Biochemist: The target is the PDZ domain of the probable periplasmic serine endoprotease DegP-like from Buchnera aphidicola subsp. Schizaphis graminum.

Target sequence: KNSVSLGDIYTGIEGADLSDCSLNGQKGVKIENIKLNTQASKIGFKKDDIIVEVNQKVINNLNDLKNILDSKPNILVFSVKRG

Starting antibody Fv: VH: QVQLVQSGAEVKKPGASVKVSCKASGYTFTDFNINWVRQAPGQGLEWMGWINPEEGRANYAQKVQGRVTMTADTSTSTAYMDLRSLRSDDTAVYYCARFSYDYDETQPSVWGQGTTVTVSS VL: DIVMTQTPLSLSVTPGQPASISCKSSQSQSLLTIGDALYWYLQKPGQPPQLLIYKASNRASGVPDRFSGSGSGTDFTLKISRVEAEDVGIYYCMQLGPKNNTFGQGTKVEIK

This is the structural model for those sequences.
């Protein structure tokens, strides 16, 4: 499964490896791995979180996430499914 | 220039429905959610929900869940809020508003002029 | 659900004197969030609200420098260094949350 480093998509949030997720009808971007002492871990991302929204826009896959991050927003509010 | 222009005042009886329109201009309509906020006489602002015009997906405040439908028509750049089973405590000014996370531009949040809905017997 | 609590709910201020309004969030602004999605609005009588402060501490275009915002996490403050007659109205803090947006109860500012 190909994963993408979050830091390569958005330099303000490093420390997470991401992949597309579609499990039991839940689409999103799964956090495959979190590196300790990084901005991703400090804002509270955890392994196996599924990012489902950013700034109240649905995220179905990495392409959706990249499209939002390409505008280089100063505020990002993430919604995740956990557990 | 960015504008949100709302439909005119409404007077309704309890149990009826009201549908308020909000026509957007001066920006790409699908880039921003349209939020609905109401204000009862002498009271504070109460967020009711938003519609994402690109997705057609809405999210509602718990207090109005089940009674409200928010929609958007991208061909006319118009958002709608339909509130059903009206009660006297739904009497309020209803605003549509565009909120932006990032204001690095000089463009502040944009509000419609408000639509007064009066619910009385 | 996030609750935004403002204090005081009403202020009566002598012209030229400072005013301070507190806004407290029931949930930290830093959880799963980059930046502070907290905003201050002024609603003048008979008008829709207008933006004063975005991202907790940044003045919107055209807002006089007597208005300042500060704070982080759960505690935020709006200060008016010298209240003028045109500042009369109701001040609201507002959060753009993960799903819901939330306003504080409002703080009415009047001139003594």
């Amino acid at each position: 499964k190909n994963s993408v480093s979050l830091g390569d998509i958005y330099t303000g949030i490093e420390g997470a490896d991401l992949s597309d997720c579609s499990l039991n009808g839940q689409k999103g971007v799964k956090i495959e791995n979190i590196k300790l002492n990084t901005q991703a871990s400090k804002i509270g991302f955890k392994k196996d979180d599924i990012i489902v929204e950013v700034n109240q826009k649905v995220i179905n896959n990495l392409n959706d996430l990249k499209n939002i991050l390409d505008s280089k927003p100063n505020i990002l509010v993430f919604s995740v499914k956990r557990g | 220039q960015v504008q949100l222009v709302q439909s005119g005042a409404e007077v309704k009886k309890p149990g009826a429905s009201v549908k308020v329109s909000c026509k957007a201009s001066g920006y790409t309509f699908t880039d921003f959610n349209i939020n609905w906020v109401r204000q009862a006489p002498g009271q504070g602002l109460e967020w009711m929900g938003w519609i994402n015009p690109e997705e057609g997906r809405a999210n509602y405040a718990q207090k109005v869940q089940g009674r409200v439908t928010m929609t958007a028509d991208t061909s006319t750049s118009t958002a709608y809020m339909d509130l059903r089973s009206l009660r006297s405590d739904d009497t309020a000014v209803y605003y549509c508003a565009r909120f932006s996370y990032d204001y690095d531009e000089t463009q502040p949040s944009v509000w419609g002029q408000g639509t007064t809905v009066t619910v009385s017997s | 659900d996030i609750v935004m609590t403002q204090t005081p709910l009403s202020l009566s201020v002598t012209p030229g004197q400072p005013a301070s309004i507190s806004c407290k969030s029931s949930q930290s602004q830093s959880l799963l969030t980059i930046g502070d999605a907290l905003y201050w609005y002024l609603q003048k009588p008979g008008q829709p609200p207008q933006l004063l402060i975005y991202k907790a501490s940044n003045r919107a275009s055209g807002v006089p420098d007597r208005f300042s915002g500060s704070g982080s996490g759960t505690d935020f403050t709006l200060k008016i260094s010298r209240v003028e007659a045109e500042d009369v109205g109701i001040y609201y803090c507002m959060q753009l949350g993960p799903k819901n947006n939330t306003f504080g109860q409002g703080t009415k500012v009047e001139i003594k």

Structural biologist: Every structure and effect here comes from a model's prediction of the interface, with nothing measured.

Biochemist: Numbering each chain sequentially, what does heavy Y101F in CDR-H3 do?

Structural biologist: It gives a better predicted binder, which becomes the current lead. The ring still rests against target N55, Q56, I75 and V77, although its hydrogen bond to Q56 goes, as does one from the light K99 backbone. The ring's packing seems to matter more than the hydroxyl.

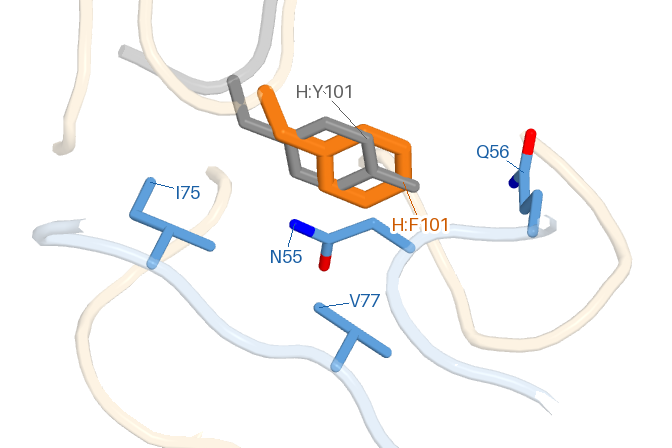
Heavy Y101F is shown with the old side chain gray, the new one orange, and target N55, Q56, I75 and V77 blue. These views use one predicted model apiece and draw its polar contacts as dashes; a bond that most other predictions lack is treated as absent in the text.

Biochemist: What about heavy W50Q in CDR-H2?

Structural biologist: Predicted affinity is far lower. Tryptophan both lies against target Q56 and hydrogen-bonds to it; glutamine keeps only the bond. The pose shifts, rearranging hydrogen bonds from heavy D31 and N33 and breaking one from heavy E55. The broad indole probably helps seat the antibody.

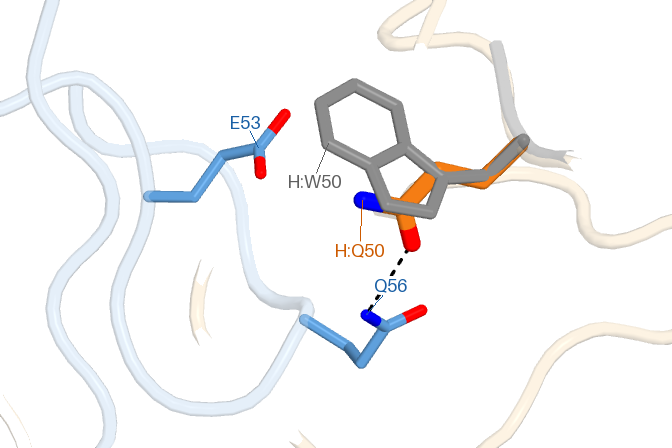
Heavy W50Q appears near target E53 and Q56, with the old binder overlaid on the new pose.

Biochemist: And heavy W50E?

Structural biologist: This candidate is much less likely to bind, by the model. No reliable pose emerges, so there are no new contacts to interpret. Both replacements remove the ring that covers target Q56, which may be their shared problem. Tryptophan stays.

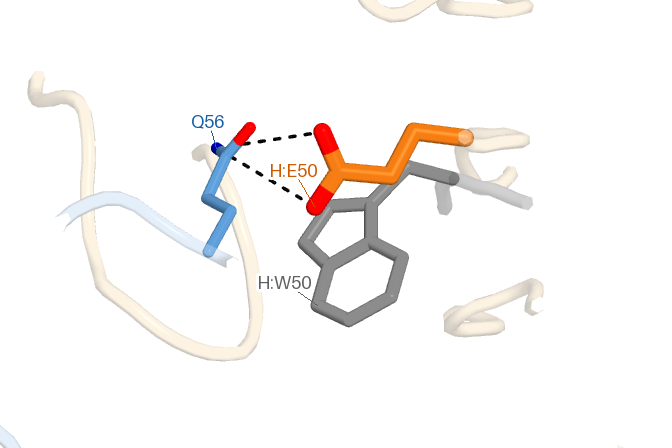
Heavy W50E is shown with target Q56.

Biochemist: How does light A37P in CDR-L1 fare?

Structural biologist: It is predicted to stabilize the complex and joins the current lead. Alanine touches target I75, whereas proline meets V77. Heavy D102 gains a hydrogen bond to the target I75 backbone and light P98 reaches target S79, while light K55 leaves target N74. Proline's rigid, nonpolar ring may settle the loop against this hydrophobic patch.

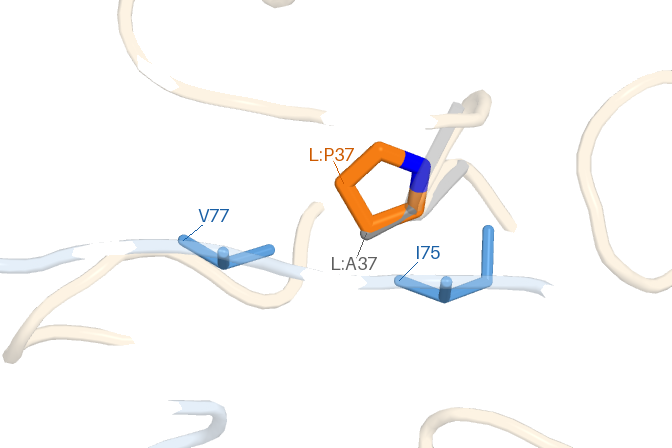
Light A37P sits beside target I75 and V77.

Biochemist: What happens with heavy F101Y plus light P37A/K99R/N100Y?

Structural biologist: That is a much poorer predicted binder than the current lead. The two reversions restore the tyrosine's bond to target Q56 and the alanine's contact with target I75. In CDR-L3, the salt bridge from light K99 to target E53 disappears with arginine, and light 100 only grazes target Q56 either way. Heavy D102 also loses its bond to target I75. No single edit can be assigned the whole drop.

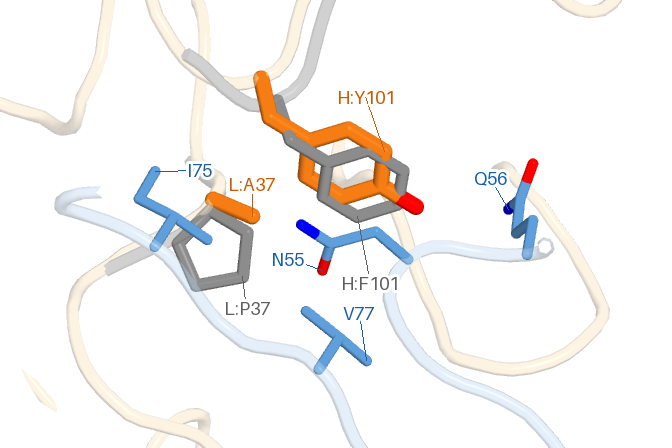
Heavy F101Y and light P37A are drawn with target N55, Q56, I75 and V77.

Biochemist: And light K55S in CDR-L2?

Structural biologist: Predicted affinity is about the same, so the edit is not kept. Lysine leans on target I75 and serine hardly reaches it, suggesting that this contact contributes little.

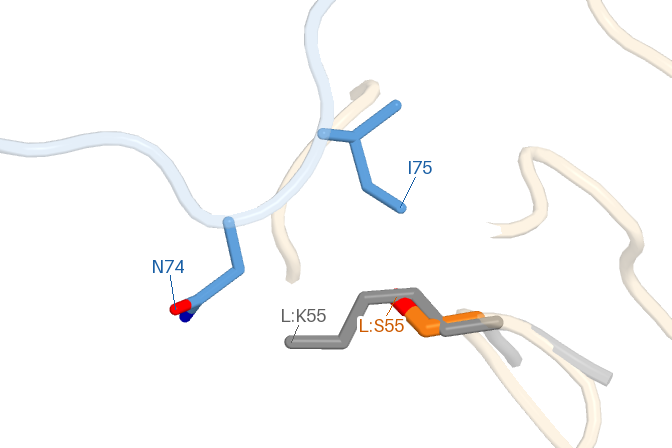
Light K55S appears with target N74 and I75.

Biochemist: What does light P98L do in CDR-L3?

Structural biologist: It is predicted to destabilize the complex greatly. Proline fits against target V77 and S79; leucine retains only V77. New packing by light L32 on target F78 and light P37 on target I75 does not compensate. I suspect proline's constrained backbone shapes this loop, and it stays.

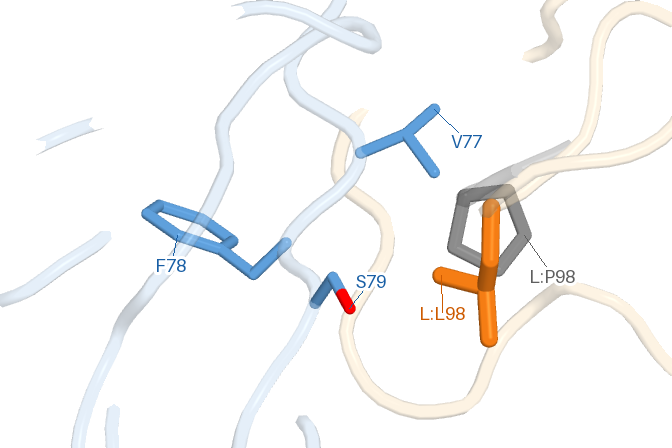
Light P98L is shown alongside target V77, F78 and S79.

Biochemist: How about light S30D/L31V/L32I/I34V, all in CDR-L1?

Structural biologist: This candidate is expected to be a stronger binder and becomes the current lead. Where serine made little contact, light D30 packs against target V80 and forms a main-chain hydrogen bond with it. Light 31 remains peripheral. Light I32 loses a backbone bond to target I43 but keeps the one to F78, nestling among I43, G44, F45, F78 and V80. Light V34 holds target L76 while releasing I13 and I43.

Elsewhere, light Q29 and P98 gain hydrogen bonds to target R82 and Q56, respectively, while heavy D31 and E55 lose theirs. Longer backbone pairing along the target strand could explain the gain, but the edits share the credit.

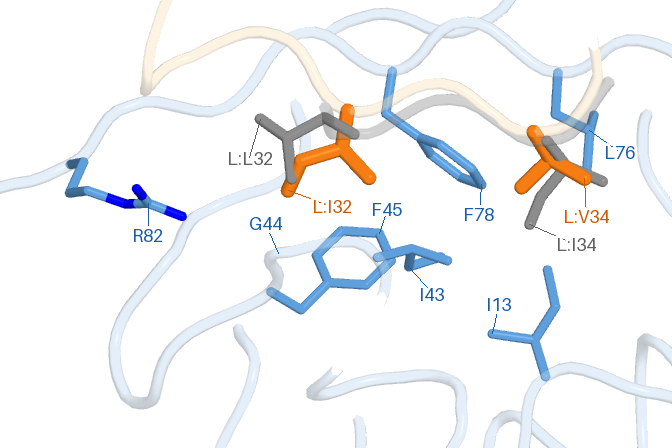
Light L32I/I34V is shown among target I13, I43, G44, F45, L76, F78 and R82.

Biochemist: What does heavy F101Y do alone in this background?

Structural biologist: It leaves predicted affinity essentially unchanged, and phenylalanine stays. The ring packs as before, and both the hydroxyl and the light K99 backbone regain bonds to target Q56. Phenylalanine's earlier advantage apparently depends on context; the contacts don't explain why.

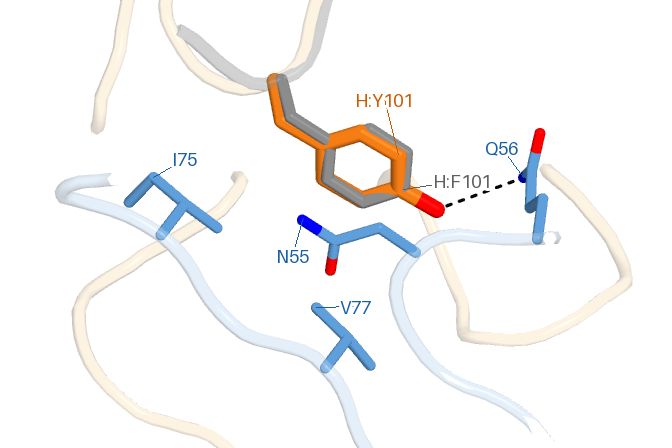
Heavy F101Y lies beside target N55, Q56, I75 and V77.

Biochemist: And heavy R57S in CDR-H2?

Structural biologist: A far weaker binder is expected. Arginine forms a salt bridge with target E53, bonds to the Q56 backbone and lies against V58. Serine makes no lasting contact, and heavy D102 and light V34 each lose an interaction too. It is probably too short to span the gap, so the current lead stands.

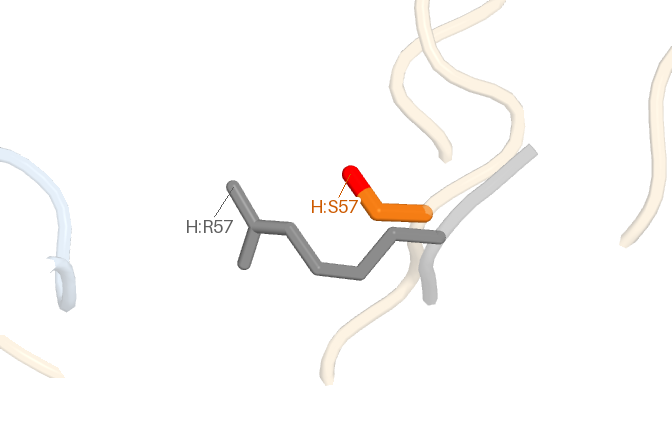
Heavy R57S is shown with the old binder overlaid on the new pose and no target residue near enough to draw.

Biochemist: What about heavy D102M in CDR-H3?

Structural biologist: Predicted affinity is lower. Aspartate sits against target P73 and N74 and hydrogen-bonds to the backbone of N74 and I75. Methionine touches target S71 instead. Its largely nonpolar side chain presumably cannot replace those bonds, and aspartate is retained.

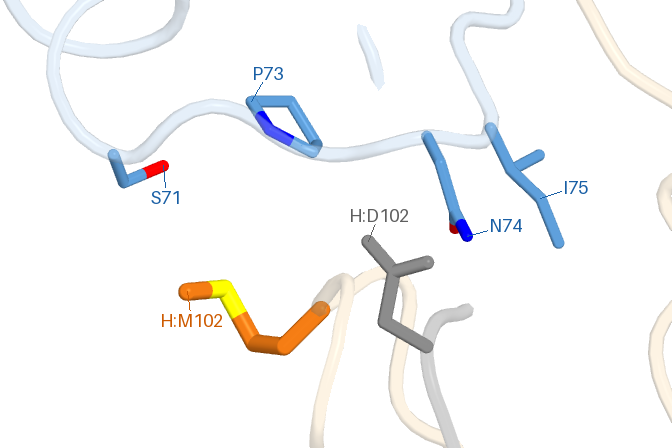
Heavy D102M appears with target S71, P73, N74 and I75.

Biochemist: How does light V34I compare?

Structural biologist: By the model, it is about as likely to bind, and valine remains. Isoleucine preserves the backbone bond and packing with target L76, adding contact with I13, I43 and F78. That extra hydrophobic contact brings no evident benefit, so the shared grip on L76 may be enough.

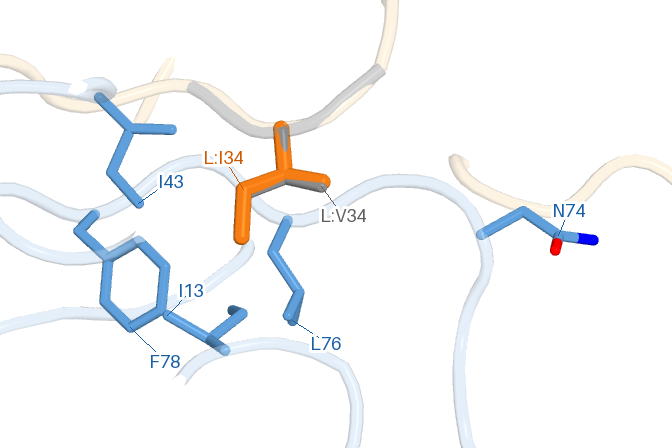
Light V34I is drawn with target I13, I43, N74, L76 and F78.

Biochemist: And heavy R57W?

Structural biologist: It is a comparable predicted binder, so arginine stays. Tryptophan gives up the salt bridge to target E53 and the bond to Q56, yet still covers V58. Taken with serine, this suggests that bulk reaching target V58 can serve without a positive charge.

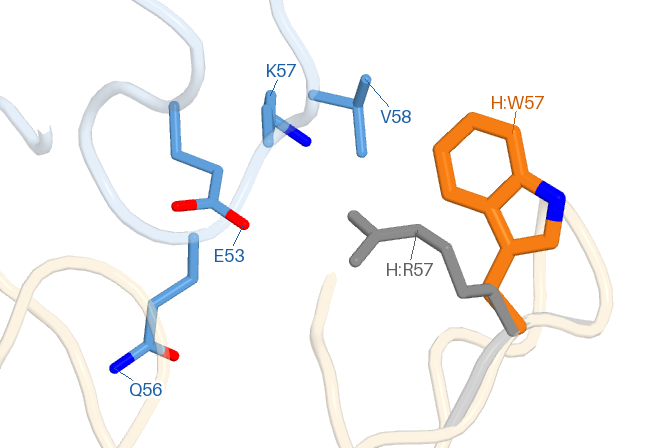
Heavy R57W is shown near target E53, Q56, K57 and V58.

Biochemist: What does light T33F do in CDR-L1?

Structural biologist: The complex is predicted to be about equally stable, and the edit is not adopted. Threonine skims target L76 and V77, while phenylalanine presses on V77. Light V34 gains target I13, but light P37 loses target V77 and light P98 loses its backbone bond to target Q56. These exchanges may cancel out.

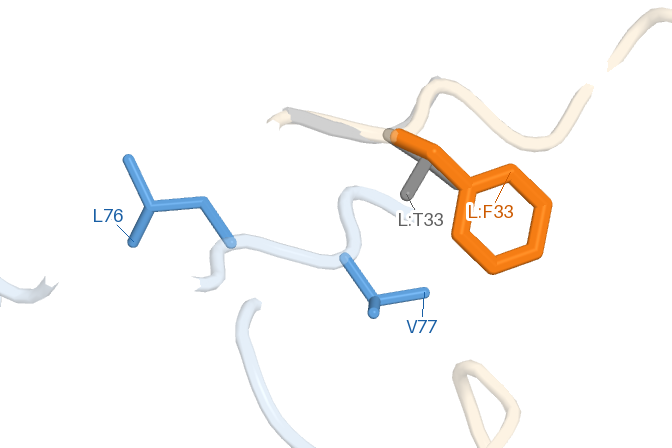
Light T33F sits by target L76 and V77.

Biochemist: How about heavy F101Y with light D30Q/I32F/V34I?

Structural biologist: Together they make a poorer predicted binder, which is set aside. Light Q30 keeps aspartate's contacts with target V80. Light F32 retains the backbone bond to target F78 but loses packing against I43 and F78. Heavy Y101 adds its bond to target Q56, and light I34 reaches target I13 and I43. Since those two edits are each neutral alone, suspicion falls on the others, especially the bulky light F32, though neither is isolated.

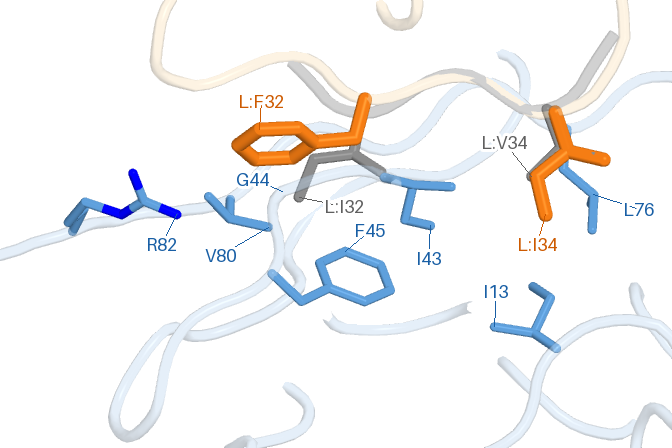
Light I32F/V34I appears among target I13, I43, G44, F45, L76, V80 and R82.

Biochemist: And heavy N33S/F101Y/D102Y with light L96I?

Structural biologist: The model makes this candidate less likely to bind than the current lead. In CDR-H1, heavy 33 loses its hydrogen bond to target Q56. Heavy Y102 trades aspartate's interactions for a main-chain bond to target N74 and packing on N55 and I75, while heavy Y101 nearly leaves that surface. Light 96 stays marginal. One tyrosine may displace the other, but the edits' effects cannot be separated.

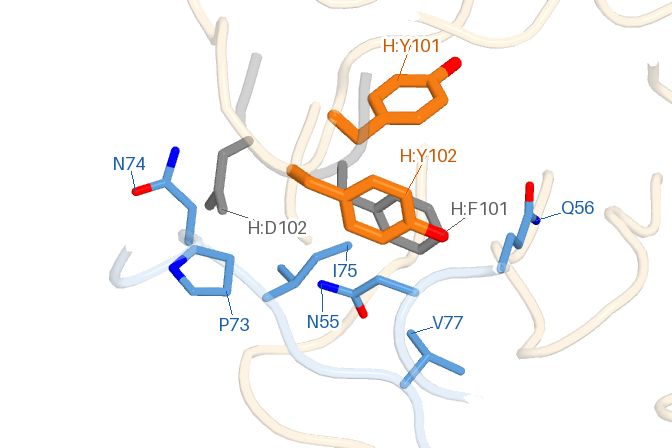
Heavy F101Y/D102Y is shown with target N55, Q56, P73, N74, I75 and V77.

Biochemist: Which candidate is best overall?

Structural biologist: The one carrying heavy Y101F and light S30D/L31V/L32I/I34V/A37P, a far better predicted binder than the start.

Its sequence: VH: QVQLVQSGAEVKKPGASVKVSCKASGYTFTDFNINWVRQAPGQGLEWMGWINPEEGRANYAQKVQGRVTMTADTSTSTAYMDLRSLRSDDTAVYYCARFSFDYDETQPSVWGQGTTVTVSS VL: DIVMTQTPLSLSVTPGQPASISCKSSQSQDVITVGDPLYWYLQKPGQPPQLLIYKASNRASGVPDRFSGSGSGTDFTLKISRVEAEDVGIYYCMQLGPKNNTFGQGTKVEIK

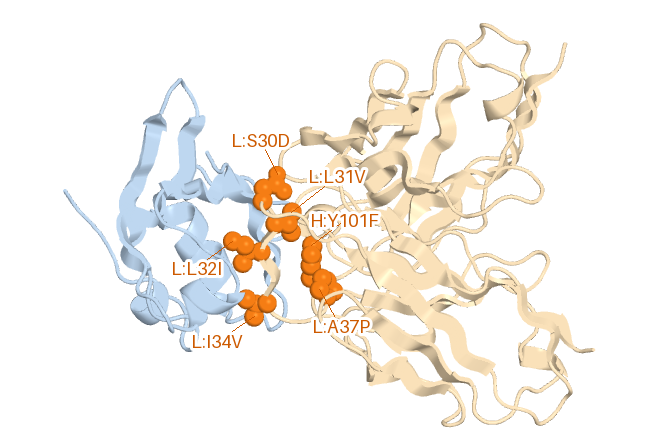
The whole final complex shows the target pale blue, the binder pale orange, and side chains that differ from the start as orange spheres.

Biochemist: So what does this target want from a binder?

Structural biologist: The predictions favor a CDR-L1 whose backbone at light 30, 32 and 34 pairs with target V80, F78 and L76. They support an aliphatic side chain at light 32, valine or isoleucine at light 34, and prolines at light 37 and 98 against target V77.

Around target Q56, they favor tryptophan at heavy 50 and an aromatic ring at heavy 101, with heavy N33 supplying a hydrogen bond. Heavy 57 appears to need a large side chain reaching target V58, and heavy 102 suits aspartate, which bonds to the backbone of target N74 and I75.

They argue against glutamine or glutamate at heavy 50, serine at heavy 57, methionine at heavy 102 and leucine at light 98. Less certainly, they disfavor phenylalanine at light 32 and disturbing light K99 beside target E53. Extra contacts alone do not reliably raise predicted affinity.